Q: The target is LeuD, the small subunit of 3-isopropylmalate dehydratase from Roseobacteraceae.

Target sequence: MQMEGRAFILGNDIANDGHLMALEFALSRESDPEILRHQIFKGLDEALADQLTPGDLIVTGRRFAQGNPHIQGFIGLQGARIGLLTESIPSSSYRLAINAGVPLLPSCPGLRAQTTQGDILRVDFETGSVLNVTSGEELNFAPIPVHARAIIMAGGWPPMFKARLKQQKQSRERNHSLDSNIKCNG

Starting minibinder: PTEEEKQEARDSLFLLRQMMREYGAEMQSIAASLHLSKQFGFSDIDEDAPDGLAQIQRRLEEIINA

The predicted pose of the binder on its target:
Amino acid sequence: MQMEGRAFILGNDIANDGHLMALEFALSRESDPEILRHQIFKGLDEALADQLTPGDLIVTGRRFAQGNPHIQGFIGLQGARIGLLTESIPSSSYRLAINAGVPLLPSCPGLRAQTTQGDILRVDFETGSVLNVTSGEELNFAPIPVHARAIIMAGGWPPMFKARLKQQKQSRERNHSLDSNIKCNG
Amino acid sequence: PTEEEKQEARDSLFLLRQMMREYGAEMQSIAASLHLSKQFGFSDIDEDAPDGLAQIQRRLEEIINA
Repeated sequence: MQMEGRAFILGNDIANDGHLMALEFALSRESDPEILRHQIFKGLDEALADQLTPGDLIVTGRRFAQGNPHIQGFIGLQGARIGLLTESIPSSSYRLAINAGVPLLPSCPGLRAQTTQGDILRVDFETGSVLNVTSGEELNFAPIPVHARAIIMAGGWPPMFKARLKQQKQSRERNHSLDSNIKCNG
Repeated sequence: PTEEEKQEARDSLFLLRQMMREYGAEMQSIAASLHLSKQFGFSDIDEDAPDGLAQIQRRLEEIINA
């Protein structure tokens, strides 16, 4: 899974509640990616969500999305089709990103320091390769585990669950039809 | 609940348990709890709680056995 887009450089200690996403969306239990994609980062930079286009990459410092484990910001990132390259991310927010379907490299030491705002990055999330197309520099980071990448490739937990539920129902319906044809005289 | 609603709860509970075994810690996610709570109308579950998926399973069992 590869992405190529503009790098948007953010700092350390970006709060999950208030910076990435206003708390009100967690309180209302908002889950619509189309709604949430317009609300990302409003507490940090009111213009940022409108500047982002599919394939763009958020490059952050340490402890991205620290605080309470509300998923709405990550649903918004997925809705905007944005990849995430953090120096570090808390384990709870790491799981939120995976289950919302956000492409992620969670441990990118040195990347932010070697990236200028607006540089074009080409990222392979399977290998952890990051090519700065603008500068010619290449860095390599650890990719996330294969099972976590599978959730992201499905678009997150909800579409993966829906697709597998559909397959399960089709399988049950075939088996039910076969059972009806073999039904015992009982 | 209708028989169709009970069957949807059975299918969802079976798959949820299968995915929890298959994906382990990655499945203990707020996304799973939020999605299923909205699908089945469970407005009183705290999806952020550590036992959110356990509450979801119990509520699905209640539908099935109603």

A: Every structure and binding outcome discussed here is a computational prediction rather than a measurement.

Q: The first variant pairs D11→L in binder helix 1 with K38→H in helix 2. D11 contacts target Q168 and K169 and salt-bridges R172, while K38 touches target S31 and hydrogen-bonds to R29's backbone. What happens?

A: The modelled interaction gets much weaker, so the start remains the parent. The variant cannot be placed reliably, leaving its contacts unknown. Removing two polar anchors together may be responsible.

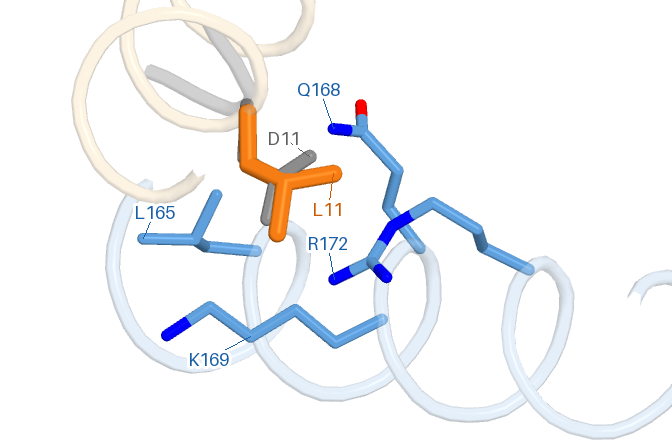
D11→L overlaid on the parent's pose near target Q168, K169 and R172, with the old side chain gray, the new orange and target residues blue. In every panel, a dashed line is a polar contact in that particular model; the discussion ignores those that don't recur across predictions.

Q: What about I30→L and F42→E? In helix 2, I30 rests against target P69, I71 and L96, and loop residue F42 makes a backbone hydrogen bond with target R29.

A: This variant underperforms badly in silico. L30 only grazes target N99, and E42 has no stable partner. Isoleucine's shape may suit that hydrophobic patch, though either mutation could be to blame.

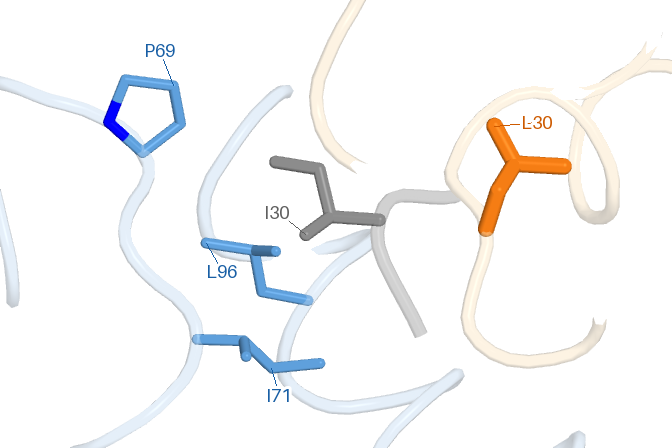
I30→L beside target P69, I71 and L96.

Q: Binder E26 and A31, in helix 2, both contact target N99. How do E26→F and A31→N fare?

A: They are expected to reduce affinity. F26 reaches target I98, A148 and I151, and N31 meets target I71, N99 and P158. However, binder I30 loses target P69 and L96, which may outweigh the additions.

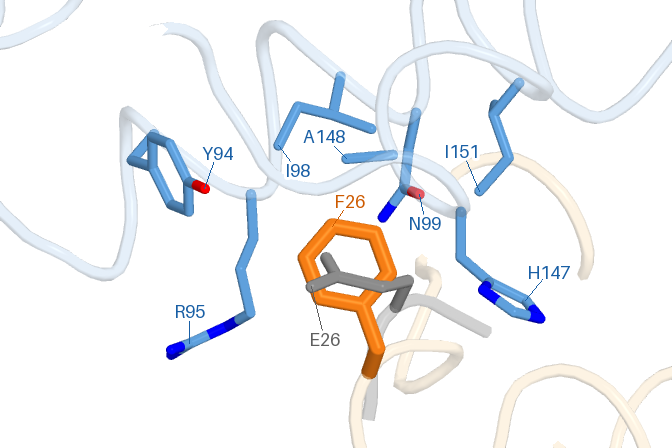
E26→F near target I98, N99, A148 and I151.

Q: H35 in helix 2 lies against target W157, P158 and K162. What does H35→Y do?

A: It greatly outperforms the parent in silico and is carried forward. Y35 keeps those contacts and adds target F161, so the larger ring probably covers this aromatic surface more fully.

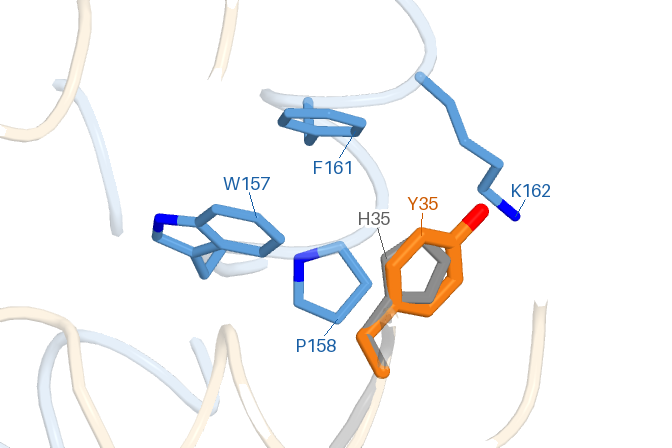
H35→Y with target W157, P158, F161 and K162.

Q: And if Y35→D replaces the ring touching those four target residues?

A: Predicted affinity falls sharply, and tyrosine stays. D35 touches only target P158. A short, charged side chain seems poorly suited to covering nonpolar rings.

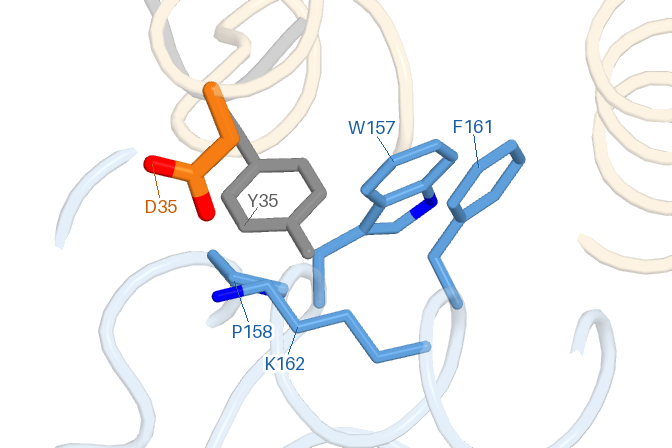
Y35→D with target W157, P158, F161 and K162.

Q: Binder Q18, in helix 1, has no consistent target contact. Does Q18→R matter?

A: The modelled interaction is essentially unchanged, and the parent stands. R18 sits near the likewise positive target R164, apparently at little cost.

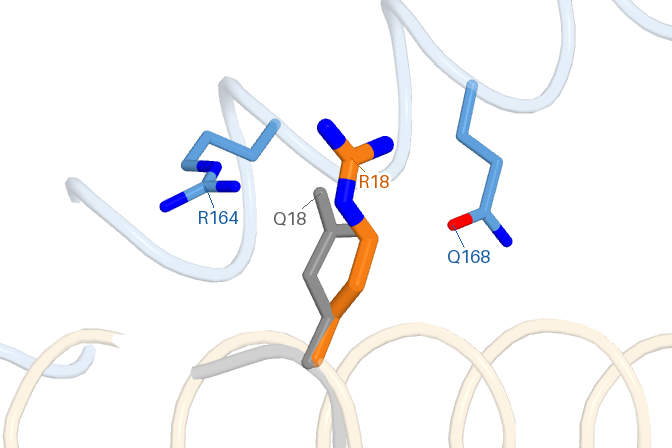
Q18→R near target R164 and Q168.

Q: Next come F14→H and Q28→R. F14 in helix 1 leans on target Q168, while Q28 in helix 2 touches and hydrogen-bonds to target W157.

A: Together they are expected to reduce affinity greatly. H14 just brushes Q168, R28 makes a backbone hydrogen bond with target N99 instead, and binder E26 loses its salt bridge to target R95. Positive charge at 28 may disturb this region, but its effect is not isolated.

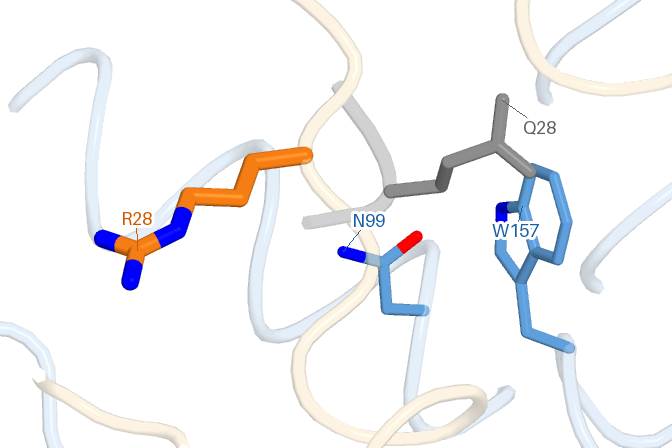
Q28→R with target N99 and W157.

Q: What of Y23→D with Y35→M? Y23 in helix 1 covers target H147, I151 and M160 and hydrogen-bonds to R164; Y35 occupies the patch around target W157.

A: The modelled interaction becomes far weaker. D23 scarcely reaches W157, and M35 loses it while keeping its other partners. Stripping two rings from hydrophobic surfaces is the likely cost.

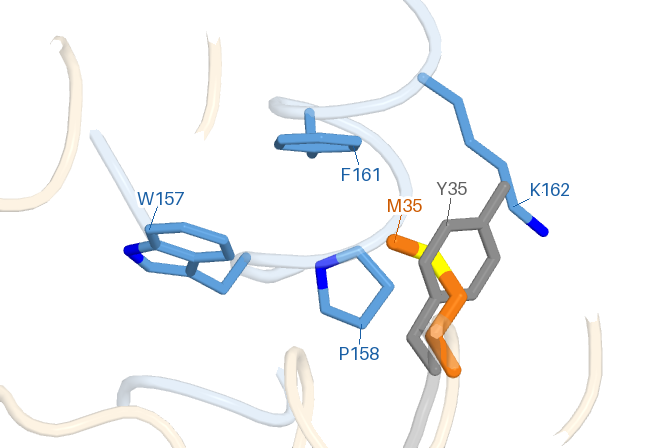
Y35→M beside target W157, P158, F161 and K162.

Q: In helix 1, Q7 touches target R172 and F14 touches target Q168. How about Q7→E and F14→D?

A: The variant ties with the parent in silico and is not kept. E7 salt-bridges R172, while D14 makes no lasting contact. The effects may cancel, or both may be small.

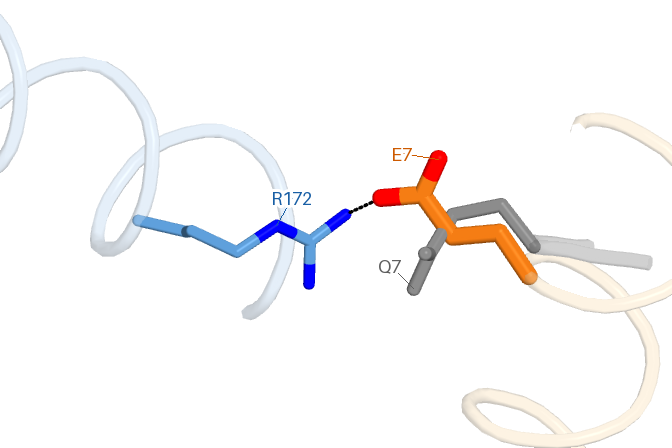
Q7→E beside target R172.

Q: Suppose F14→R accompanies Y35→F, changing the residues against target Q168 and the W157 patch?

A: Expected affinity holds steady, so the parent stays. R14 skims Q168, and F35 retains all four of tyrosine's partners. This suggests that the ring at 35 matters more than its hydroxyl.

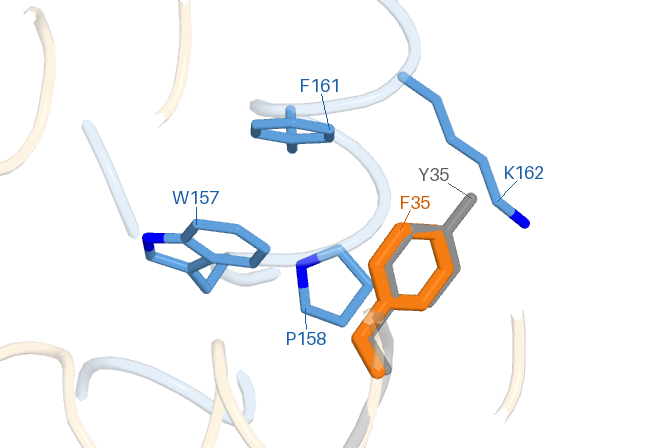
Y35→F with target W157, P158, F161 and K162.

Q: Binder Q28 hydrogen-bonds to target W157, and loop residue E47 salt-bridges target R29. What follows from Q28→I and E47→P?

A: The pair is expected to enhance affinity, and both join Y35 in the new parent. I28 lies against W157 and P47 against R29, while binder L16 gains contact with W157. Nonpolar packing or a stiffer loop could help, but their contributions cannot be separated.

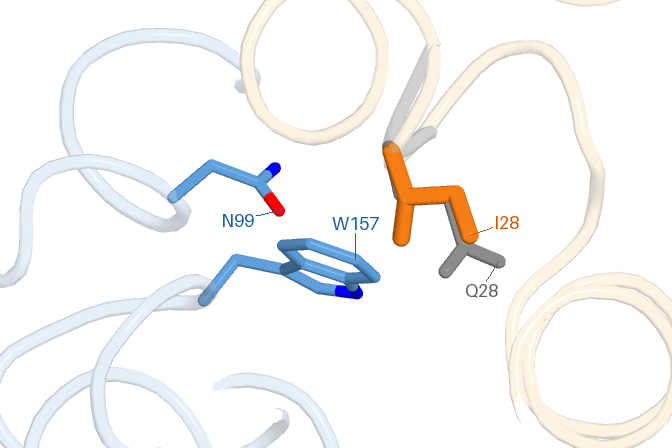
Q28→I near target N99 and W157.

Q: A32 in helix 2 also sits against target W157. What about A32→R?

A: It underperforms severely in silico. R32 still touches W157, but binder E26 loses its salt bridge to target R95, and binder K38 its packing against target R29 and S31. The bulky, charged residue probably shifts the helix.

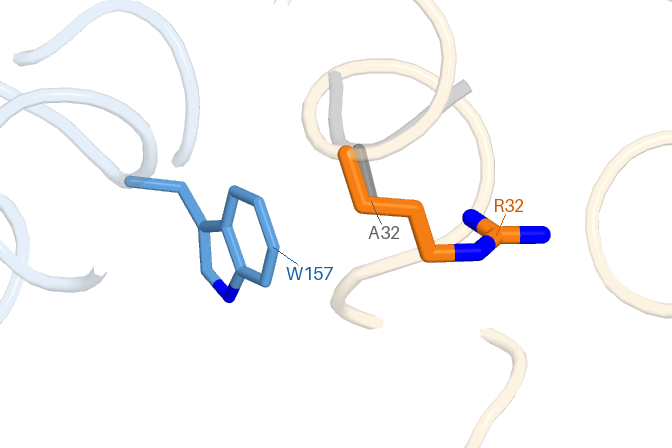
A32→R beside target W157.

Q: And Y23→F with I28→M? Y23 meets target H147, I151, M160 and R164, and I28 meets target W157.

A: The modelled interaction is about as strong, and neither is adopted. F23 keeps the packing without the R164 hydrogen bond, and M28 stays on W157. Both sites seem to accept similar hydrophobic residues.

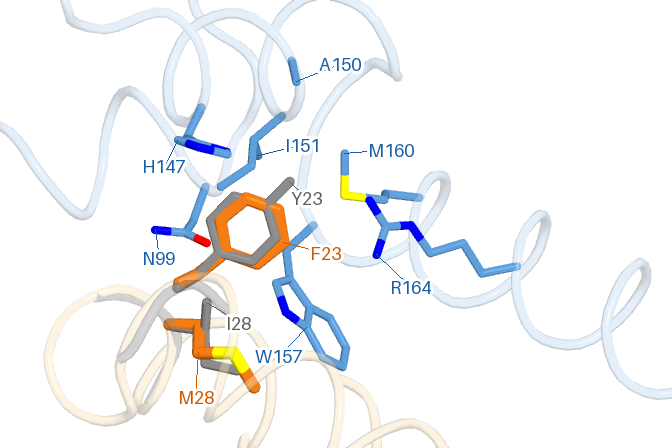
Y23→F and I28→M with target H147, I151, W157, M160 and R164.

Q: Back in helix 1, Q7 contacts target R172, while S12 lightly touches target F161 and L165. What do Q7→D and S12→N give?

A: No real change in predicted affinity, so the parent remains. D7 lets go of R172, while N12 settles against F161 and L165. These positions appear fairly tolerant.

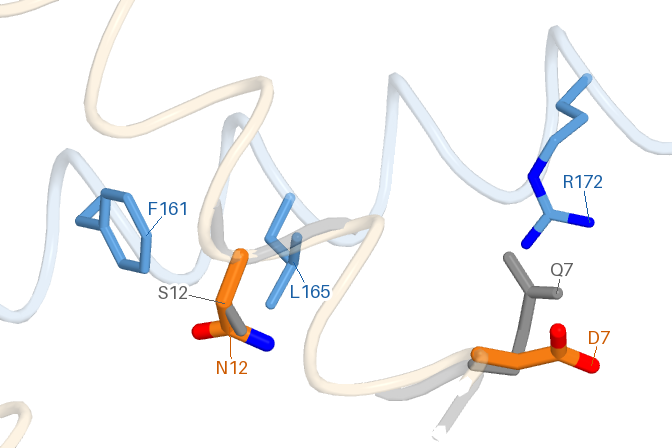
S12→N and Q7→D near target F161, L165 and R172.

Q: Binder S37, in helix 2, and I45, in the loop, only graze target R29. How do S37→W and I45→E perform?

A: They markedly underperform in silico. W37 finds no steady partner, and E45 still hardly reaches R29. Binder F42 and S43 lose their backbone hydrogen bonds with R29, suggesting an indirect effect on loop shape.

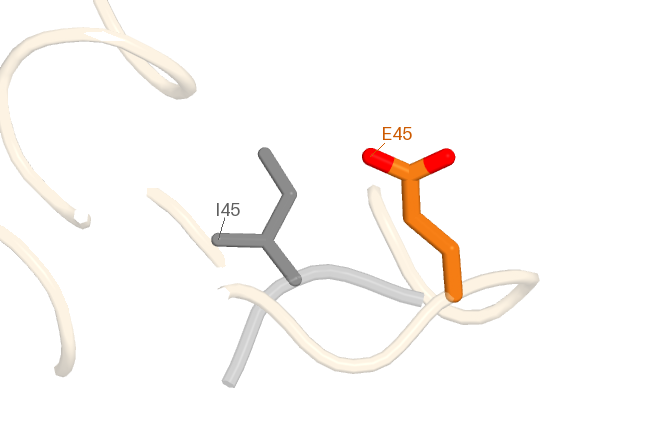
I45→E with the parent overlaid on the variant's pose and no target residue close enough to draw.

Q: What about M19→Y and A32→M? M19 in helix 1 nestles among target W157, M160, F161 and R164, and A32 adjoins W157.

A: A large reduction in affinity is expected. Both new residues touch W157 and F161, but Y19 misses M160 and R164, and binder E8, D11 and F14 lose contacts with target K169 or Q168. The combined bulk may displace helix 1.

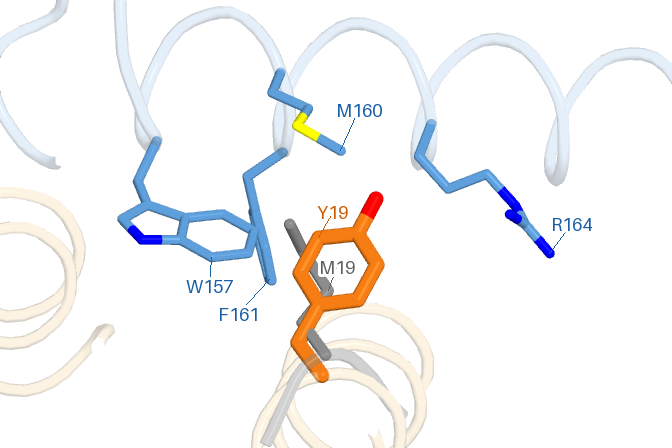
M19→Y among target W157, M160, F161 and R164.

Q: What does I28→K do alone, replacing the isoleucine on target W157?

A: The modelled interaction gets weaker, so isoleucine stays. K28 leaves W157 for target S92, R95, L96 and N99, and binder E26 loses its R95 salt bridge. That echoes the arginine variant, suggesting that positive charge fits poorly here.

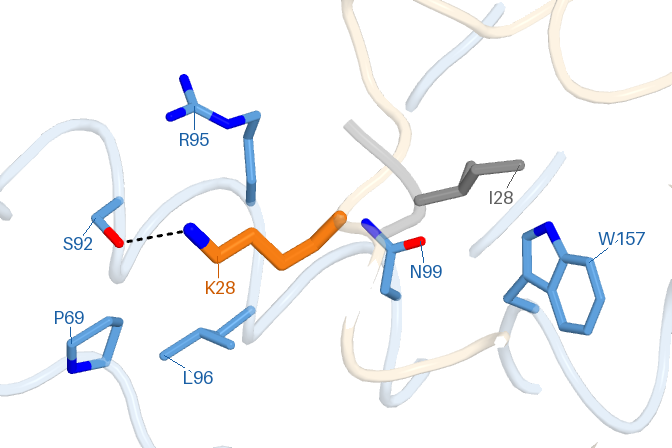
I28→K with target S92, R95, L96, N99 and W157.

Q: Which design comes out best overall?

A: The one carrying H35→Y, Q28→I and E47→P. It far outperforms the start in silico, with a confidently predicted interface.

Final sequence: PTEEEKQEARDSLFLLRQMMREYGAEMISIAASLYLSKQFGFSDIDPDAPDGLAQIQRRLEEIINA

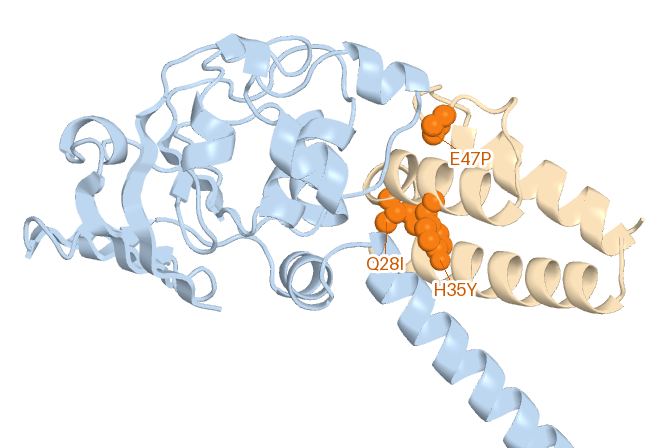
The final complex, with the target pale blue, the binder pale orange and the side chains from Q28→I, H35→Y and E47→P as orange spheres.

Q: So what does this target want from a binder?

A: The predictions favor hydrophobic coverage around target W157 and F161. The clearest preferences are tyrosine or phenylalanine at binder position 35 and small alanine at 32. Evidence from paired mutations also supports isoleucine or methionine at 28, methionine at 19, an aromatic at 23 and isoleucine at 30.

Around that core, the models favor keeping binder D11 and E26 paired with target R172 and R95, and binder K38 and the following loop, with proline at 47, against target R29. Binder positions 7, 12, 14 and 18 look more forgiving. The predictions argue against aspartate at 35, positive charge at 28, bulk at 32 and changes that loosen the loop's backbone hydrogen bonds with the target.